The starting design is a nanobody that sits against a helical face of YoeB, a putative mRNA interferase from Bacteroidota, with its CDR3 loop reaching across to a nearby strand. All structures and outcomes here are computed rather than measured, so real binding may differ.

Target sequence: MEKYSVIILPEAQKDIRKISKSGDKSSLLKIEKMIVELAFHPYEGTGKPEKLKHNYSGYWSRRINKKDRLVYKVEEEIVTVFVVSALGHYEER

Starting nanobody: QVQLVESGGGLVQPGGSLRLSCAASGFTFSSYFMTWVRQAPGKGPEWIAVIGKNGLSDRTDSTKGRFTISRDNAKNTLYLQMTSLKPEDTALYYCAKFDLYSIKDLLPYRGPGTQVTVSS

Computed backbone of the complex, before any changes:
Amino acid sequence: MEKYSVIILPEAQKDIRKISKSGDKSSLLKIEKMIVELAFHPYEGTGKPEKLKHNYSGYWSRRINKKDRLVYKVEEEIVTVFVVSALGHYEER
Amino acid sequence: QVQLVESGGGLVQPGGSLRLSCAASGFTFSSYFMTWVRQAPGKGPEWIAVIGKNGLSDRTDSTKGRFTISRDNAKNTLYLQMTSLKPEDTALYYCAKFDLYSIKDLLPYRGPGTQVTVSS
């Protein structure tokens, strides 16, 4: 049994579809690996997990590629990780 | 509906090899990424390897070089080739289906598993 429930929110789903459609296969695999890692160990692993500061208690990010980050929130009270977004501010190229 | 059935486990000596299979049915196998997970007695589950629908794969660092995930979409089958097995690899091994585009739990579907025991 994995330790955390992982729920991918609609905006993150949209972001992941954009990456999938772009043909960036390595980024897609990295996202897939990160999502599996979130279910087992949300605070460590691929993409240099970083805790977000200040008013973002429980929020973390991991680097997907040079432009994009996976942003997620760990809700320990309900043992759940919410994946919030997967795109950064800039397009690749 | 969705069914995943693992096979190929058993008792093997240290240094041995096994090939695990996961037969999938009830969904379009080629459209999903898949993973292998193991759980040793008294321990939490540990993911082993992940493979995407395009055939690219990766694995956890602790098994790097010894375990290889693969898939045959024509046969709806996922594989785990294990080599150089060690007693610490003793566990129940199961496959799981991921759905990146659902707002439900990511791992709602797994098989019952196949036991691998590495012992003299």

Numbering runs sequentially along each chain, with no antibody scheme applied. The binder's framework residues V37, P45 and W47 gather around target F40, and W47 also lies along target K33, V36 and E37. From CDR1, binder F33 rests against target E32, while D58 in CDR2 forms a salt bridge with target K33. In CDR3, F98 meets target V36, L100 meets target I8 and E32, and Y101 leans on target I16 and R17.

Round 1. What does G52S do in the binder's CDR2?

Prediction: The variant is predicted to bind far worse, so the start remains the current lead. G52 only grazes target E32, yet with serine there the nanobody can no longer be placed reliably. The loop may need glycine's small size or the backbone angles it allows.

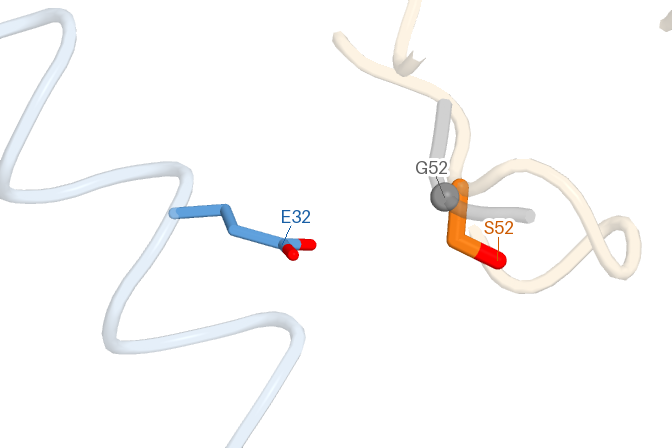
G52S beside target E32, with the old side chain in gray, the new one in orange and target residues in blue. Only one of the repeated predictions is pictured each time, with dashes for its possible hydrogen bonds; the description keeps to bonds found in a majority of the models.

Round 2. How does N54D/L106T, spanning CDR2 and CDR3, fare?

Prediction: The pair is computed to be favorable and gives the new current lead. Binder residue 54 brushes target K25 both before and after. L106 has no consistent partner, whereas T106 lies against target V6 and I8 and hydrogen-bonds to the V6 backbone through both its own backbone and its hydroxyl. Binder D105 also gains a bond to that backbone, and binder F98 reaches target I35. Threonine suits a strand's exposed polar edge, though this round alone cannot divide the credit.

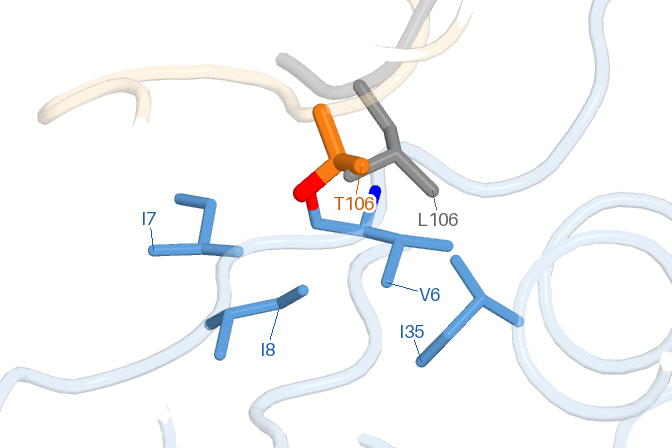
L106T with target V6, I7, I8 and I35.

Round 3. What happens with L56D in CDR2?

Prediction: Binding is predicted to be much worse. L56 rests on target K25 and L29, and the aspartate variant has no dependable placement. A nearby lysine might seem to invite an acid, but this patch probably offers mainly hydrocarbon, from the leucine and the lysine's long stem.

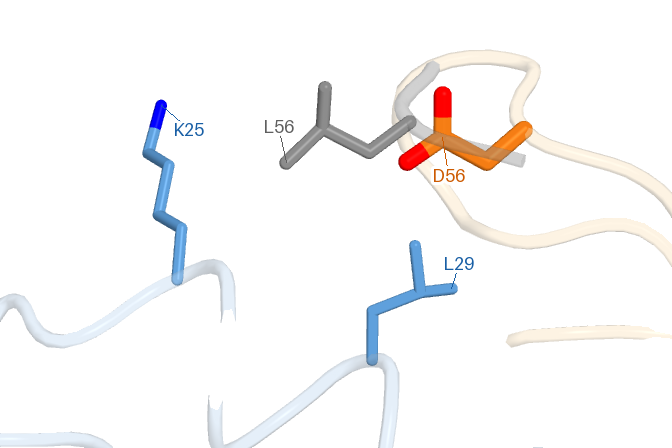
L56D with target K25 and L29.

Round 4. How does an aromatic ring in CDR2, G52Y, play out?

Prediction: This edit is computed to be strongly unfavorable. G52 sits just within reach of target L29 and E32, and tyrosine leaves the complex uncertain. Since both serine and tyrosine fare badly, a need for glycine itself looks likely.

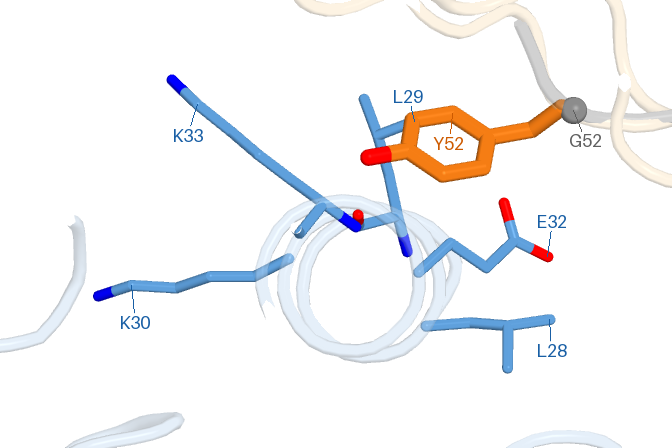
G52Y overlaid on the earlier design's pose, with target L28, L29, K30, E32 and K33.

Round 5. What comes of removing a CDR3 charge with K104V?

Prediction: It is predicted to bind about as well, and the current lead keeps its lysine. K104 skims target V6 and I7, while valine skims only I7. Binder F98 picks up target A39, but binder D105 and T106 lose their packing against target S5 and V6, respectively. Position 104 appears peripheral.

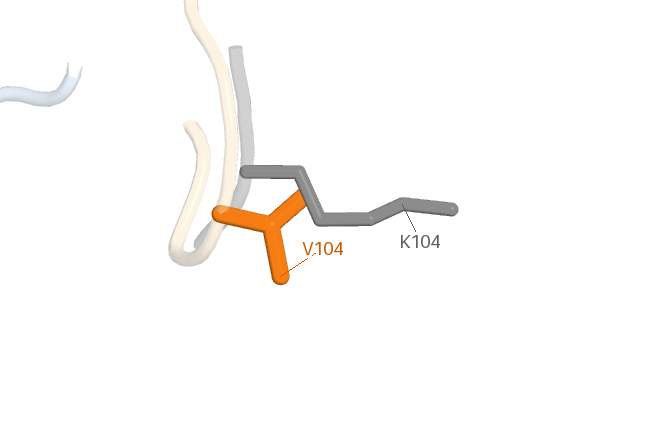
K104V, with no target residue close enough to be drawn.

Round 6. What about L56Y in CDR2?

Prediction: Far worse binding is predicted. Where leucine fits against target K25 and L29, tyrosine yields no trustworthy arrangement of the two proteins. Taken with L56D, this suggests that the site prefers a nonpolar side chain of moderate size.

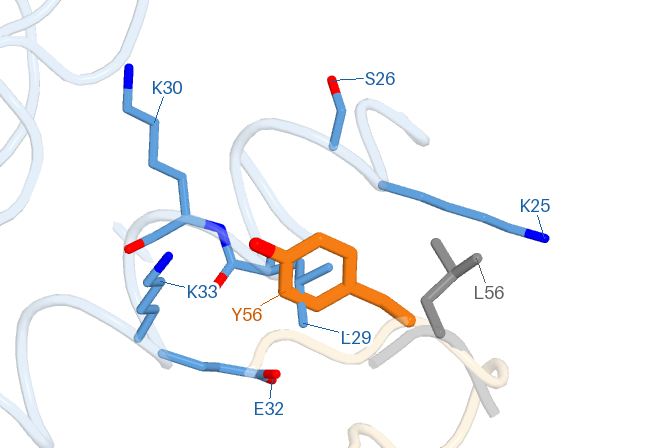
L56Y overlaid on the earlier design's pose, with target K25, S26, L29, K30, E32 and K33.

Round 7. How does the interface respond to V50D in CDR2?

Prediction: The change is computed to be highly unfavorable. V50 presses against target K33, and with aspartate the binder's position becomes unclear. An acid here may be costly to strip of water, and could be repelled by nearby target E32.

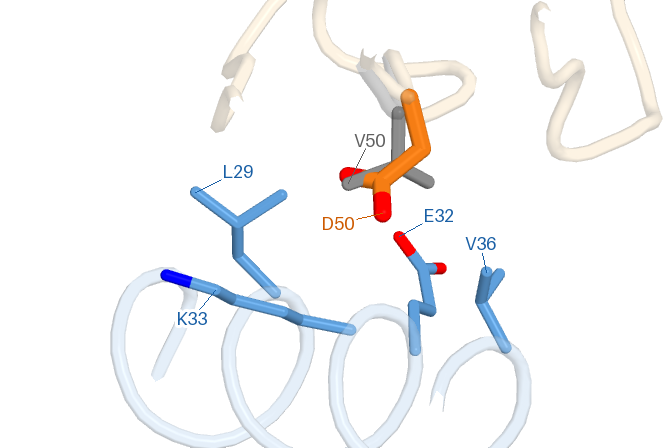
V50D overlaid on the earlier design's pose, with target L29, E32, K33 and V36.

Round 8. And what if V50G removes that side chain?

Prediction: This variant is predicted to bind worse, so valine stays. Glycine gives up the contact with target K33, binder W47 loses its hold on target E37 and H41, and binder P45 leaves target M1. New contacts form with target L29 and E32 but apparently do not compensate. Valine seems to act as an uncharged filler that supports its neighbors.

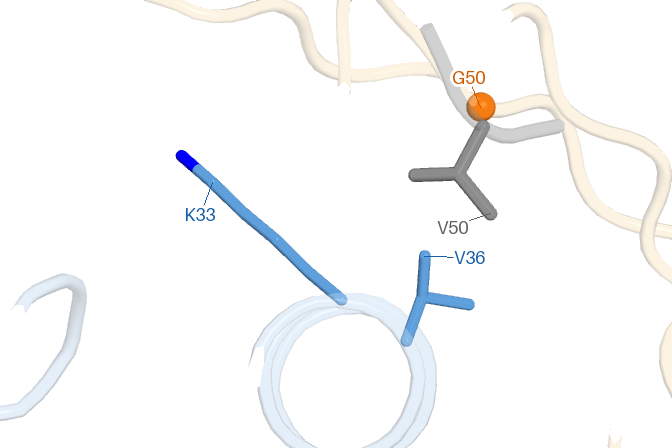
V50G with target K33 and V36.

Round 9. What does the CDR3 pair Y101N/T106L bring?

Prediction: Together the edits are computed to be very unfavorable. Y101 spreads over target Q13, I16 and R17, whereas asparagine offers just a hydrogen bond to R17. Binder residue 106 leaves target V6 and I8 for target E2 and F40, and binder D105 loses its bond to the V6 backbone. The loop appears to shift off the strand, and either edit could contribute.

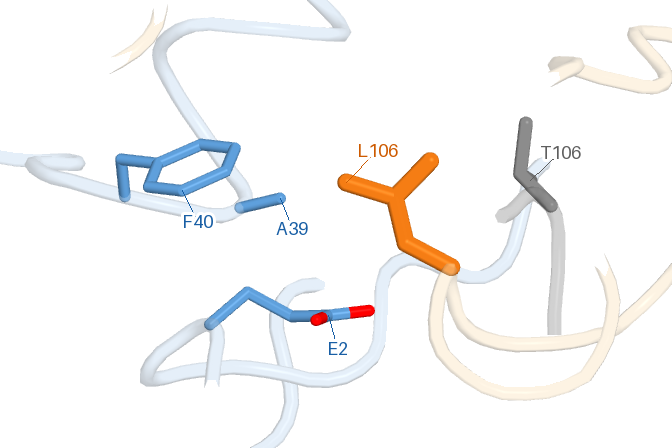
T106L with target E2, A39 and F40, the old binder overlaid on the new pose.

Round 10. What is the effect of F33R in CDR1?

Prediction: The nanobody is predicted to bind much worse. Its F33 lies against target E32, so arginine could in principle make a salt bridge, but no well-defined complex emerges. Perhaps a long, charged side chain fits poorly among target L28, L29 and V36.

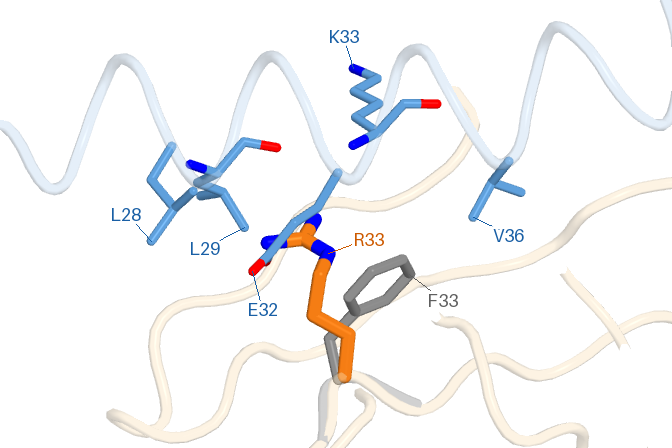
F33R overlaid on the earlier design's pose, with target L28, L29, E32, K33 and V36.

Round 11. How does T106L behave on its own?

Prediction: It is computed to be unfavorable. Leucine keeps the backbone pairing with target V6 and touches target I35, but lacks threonine's side-chain hydrogen bond and its contact with target I8. Binder F98 also loses target I35. This isolates a benefit of T106, plausibly from its hydroxyl, and implies that Y101N adds to the larger drop in round 9.

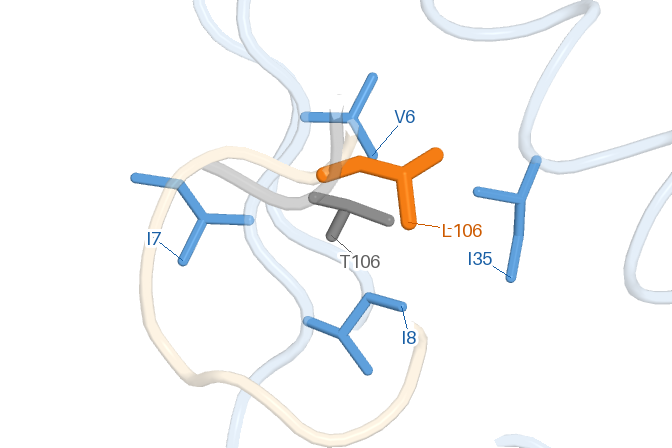
T106L with target V6, I7, I8 and I35.

Round 12. What follows from placing an acid in CDR3 with I103E?

Prediction: The variant is predicted to bind better and becomes the current lead. I103 makes no lasting contact, and glutamate only brushes target I7. Over in CDR2, binder D54 gains a salt bridge with target K25. Glutamate may suit a water-facing position, but the local contacts do not explain the gain.

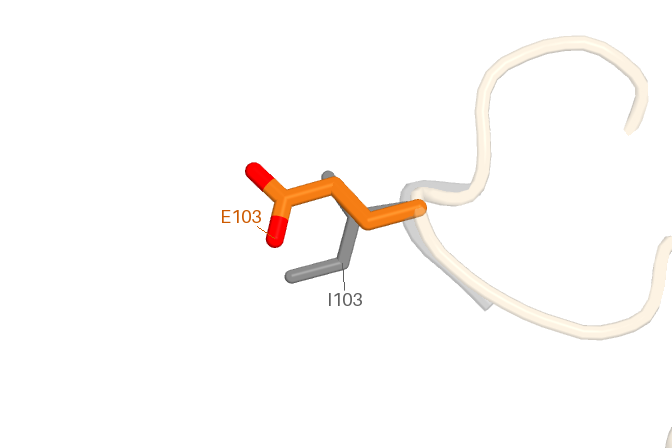
I103E, with no target residue near enough to be shown.

Round 13. How does L100K in CDR3 turn out?

Prediction: Lysine is computed to be strongly unfavorable. L100 nestles against target I8, while lysine makes only glancing contact with target I8, Q13 and E32. Binder F33 and F98 gain some packing, and binder V50 loses target V36. The likely cost is trading a hydrophobic contact for a charge that finds no salt bridge.

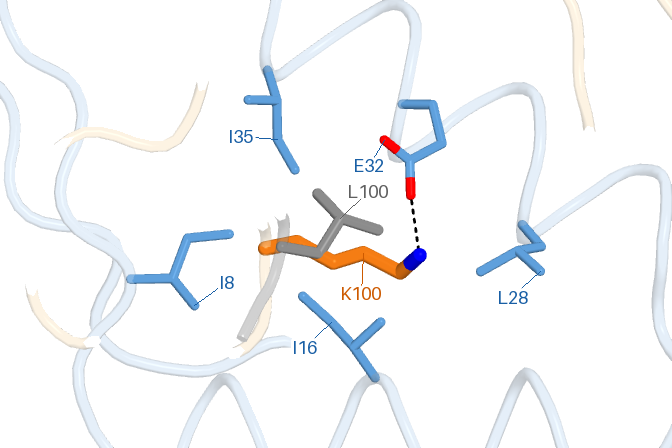
L100K with target I8, I16, L28, E32 and I35.

Round 14. What does S57I change in CDR2?

Prediction: Binding is predicted to be far worse. S57 lightly touches target L29, and isoleucine finds no regular partner. Although binder F33 and F98 add contacts, binder W47 loses target E37 and H41, and binder V50 loses target K33. The branched side chain may reshape CDR2 and disturb its seat on the helix.

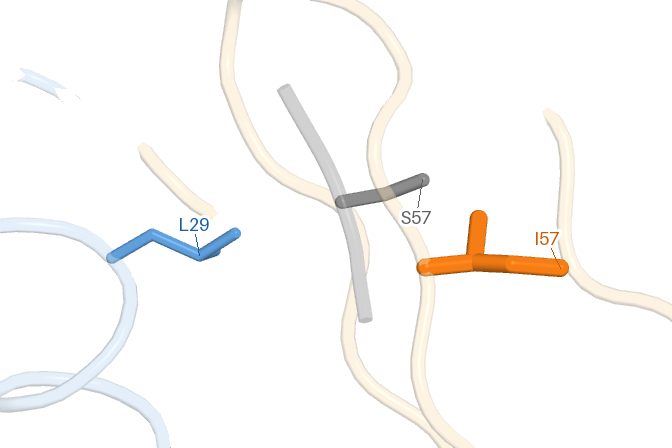
S57I beside target L29.

Round 15. What happens when F33P puts a proline in CDR1?

Prediction: The edit is computed to be favorable and joins the current lead. Proline keeps the contact with target E32, which binder V50 and F98 now share, and binder T35 meets target V36. Two contacts go: binder D54's salt bridge with target K25 and binder L107's packing against target F40. Being more compact than phenylalanine or arginine, proline may let its neighbors settle closer to the helix, and it may also stiffen the loop.

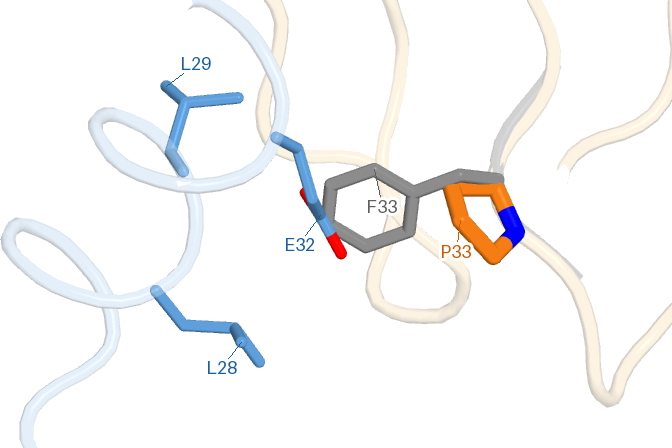
F33P with target L28, L29 and E32.

Round 16. How does T35K/Y101F, in CDR1 and CDR3, compare?

Prediction: The pair is predicted to bind worse and is not kept. Binder K35 still meets target V36 and adds a salt bridge with target E2, while binder D105 loses its own with target K3. Phenylalanine covers target Q13, I16 and R17 just as tyrosine does, and the framework gains contacts with target M1. These shifts give no clear cause, and neither edit can be singled out.

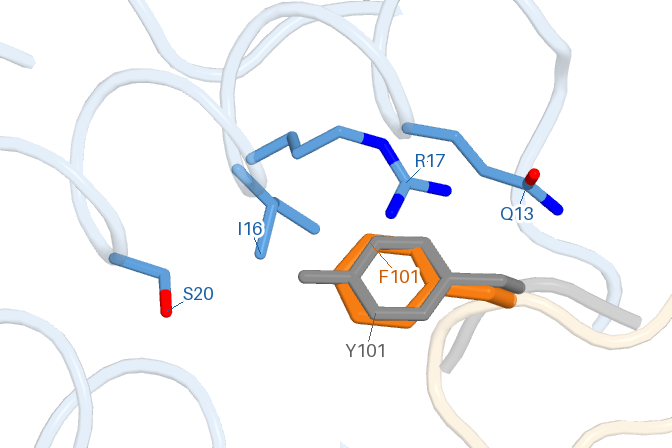
Y101F with target Q13, I16, R17 and S20.

Round 17. What results from D58I in CDR2?

Prediction: It is computed to be highly unfavorable, so aspartate stays. D58 lies against target K33 and pairs with its charge. Isoleucine cannot form that salt bridge, which may be why the variant has no convincing position on the target.

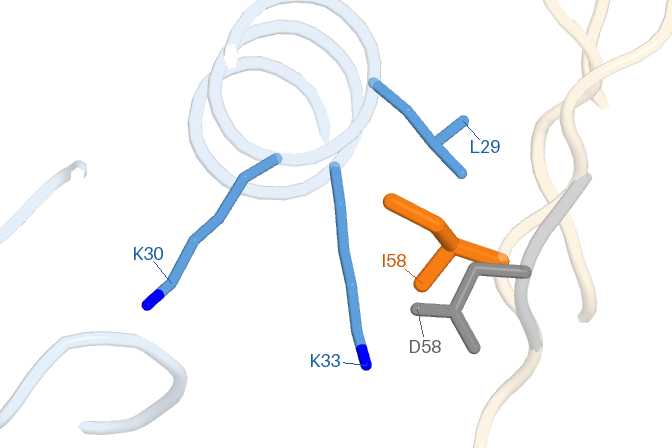
D58I overlaid on the earlier design's pose, with target L29, K30 and K33.

The best design overall is the one from round 15, carrying F33P/N54D/I103E/L106T. It is predicted to bind far better than the start, and its interface is modelled with confidence.

Final nanobody: QVQLVESGGGLVQPGGSLRLSCAASGFTFSSYPMTWVRQAPGKGPEWIAVIGKDGLSDRTDSTKGRFTISRDNAKNTLYLQMTSLKPEDTALYYCAKFDLYSEKDTLPYRGPGTQVTVSS

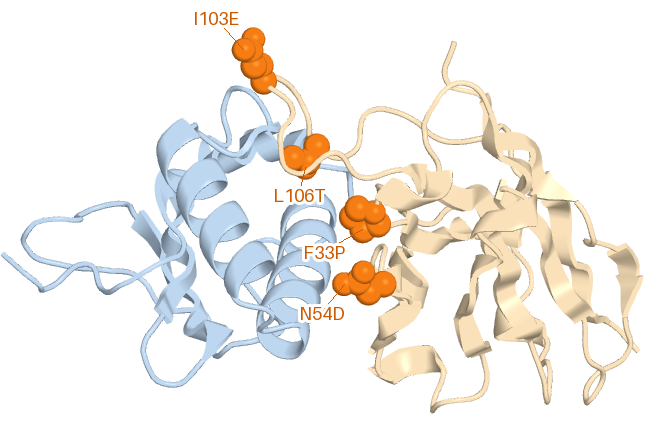
The whole final complex, with the target in pale blue, the binder in pale orange and side chains that differ from the start as orange spheres.

So what does this target want? Along its helical face, the predictions favor a close, largely nonpolar fit. Binder W47 and F98 cover the region around target V36, and binder V37 and P45 meet target F40, though none of these four is varied here. Beside them, the preferred binder residues are a compact proline at 33, valine at 50, glycine at 52, leucine at 56 and a small serine at 57, with aspartate at 58 to pair with target K33.

In CDR3, the predictions favor threonine at 106 to hydrogen-bond with the strand at target V6, leucine at 100 against target I8, and an aromatic ring at 101 over target Q13, I16 and R17. The rim looks more forgiving, preferring glutamate to isoleucine at binder position 103 and accepting lysine or valine at 104.

The predictions argue against adding bulk at binder positions 52, 56 and 57, emptying position 50, or removing the acid at 58. They also disfavor swapping the hydrophobic contacts at 33, 50, 56 and 100 for charged residues, even where an opposite charge on the target lies close by.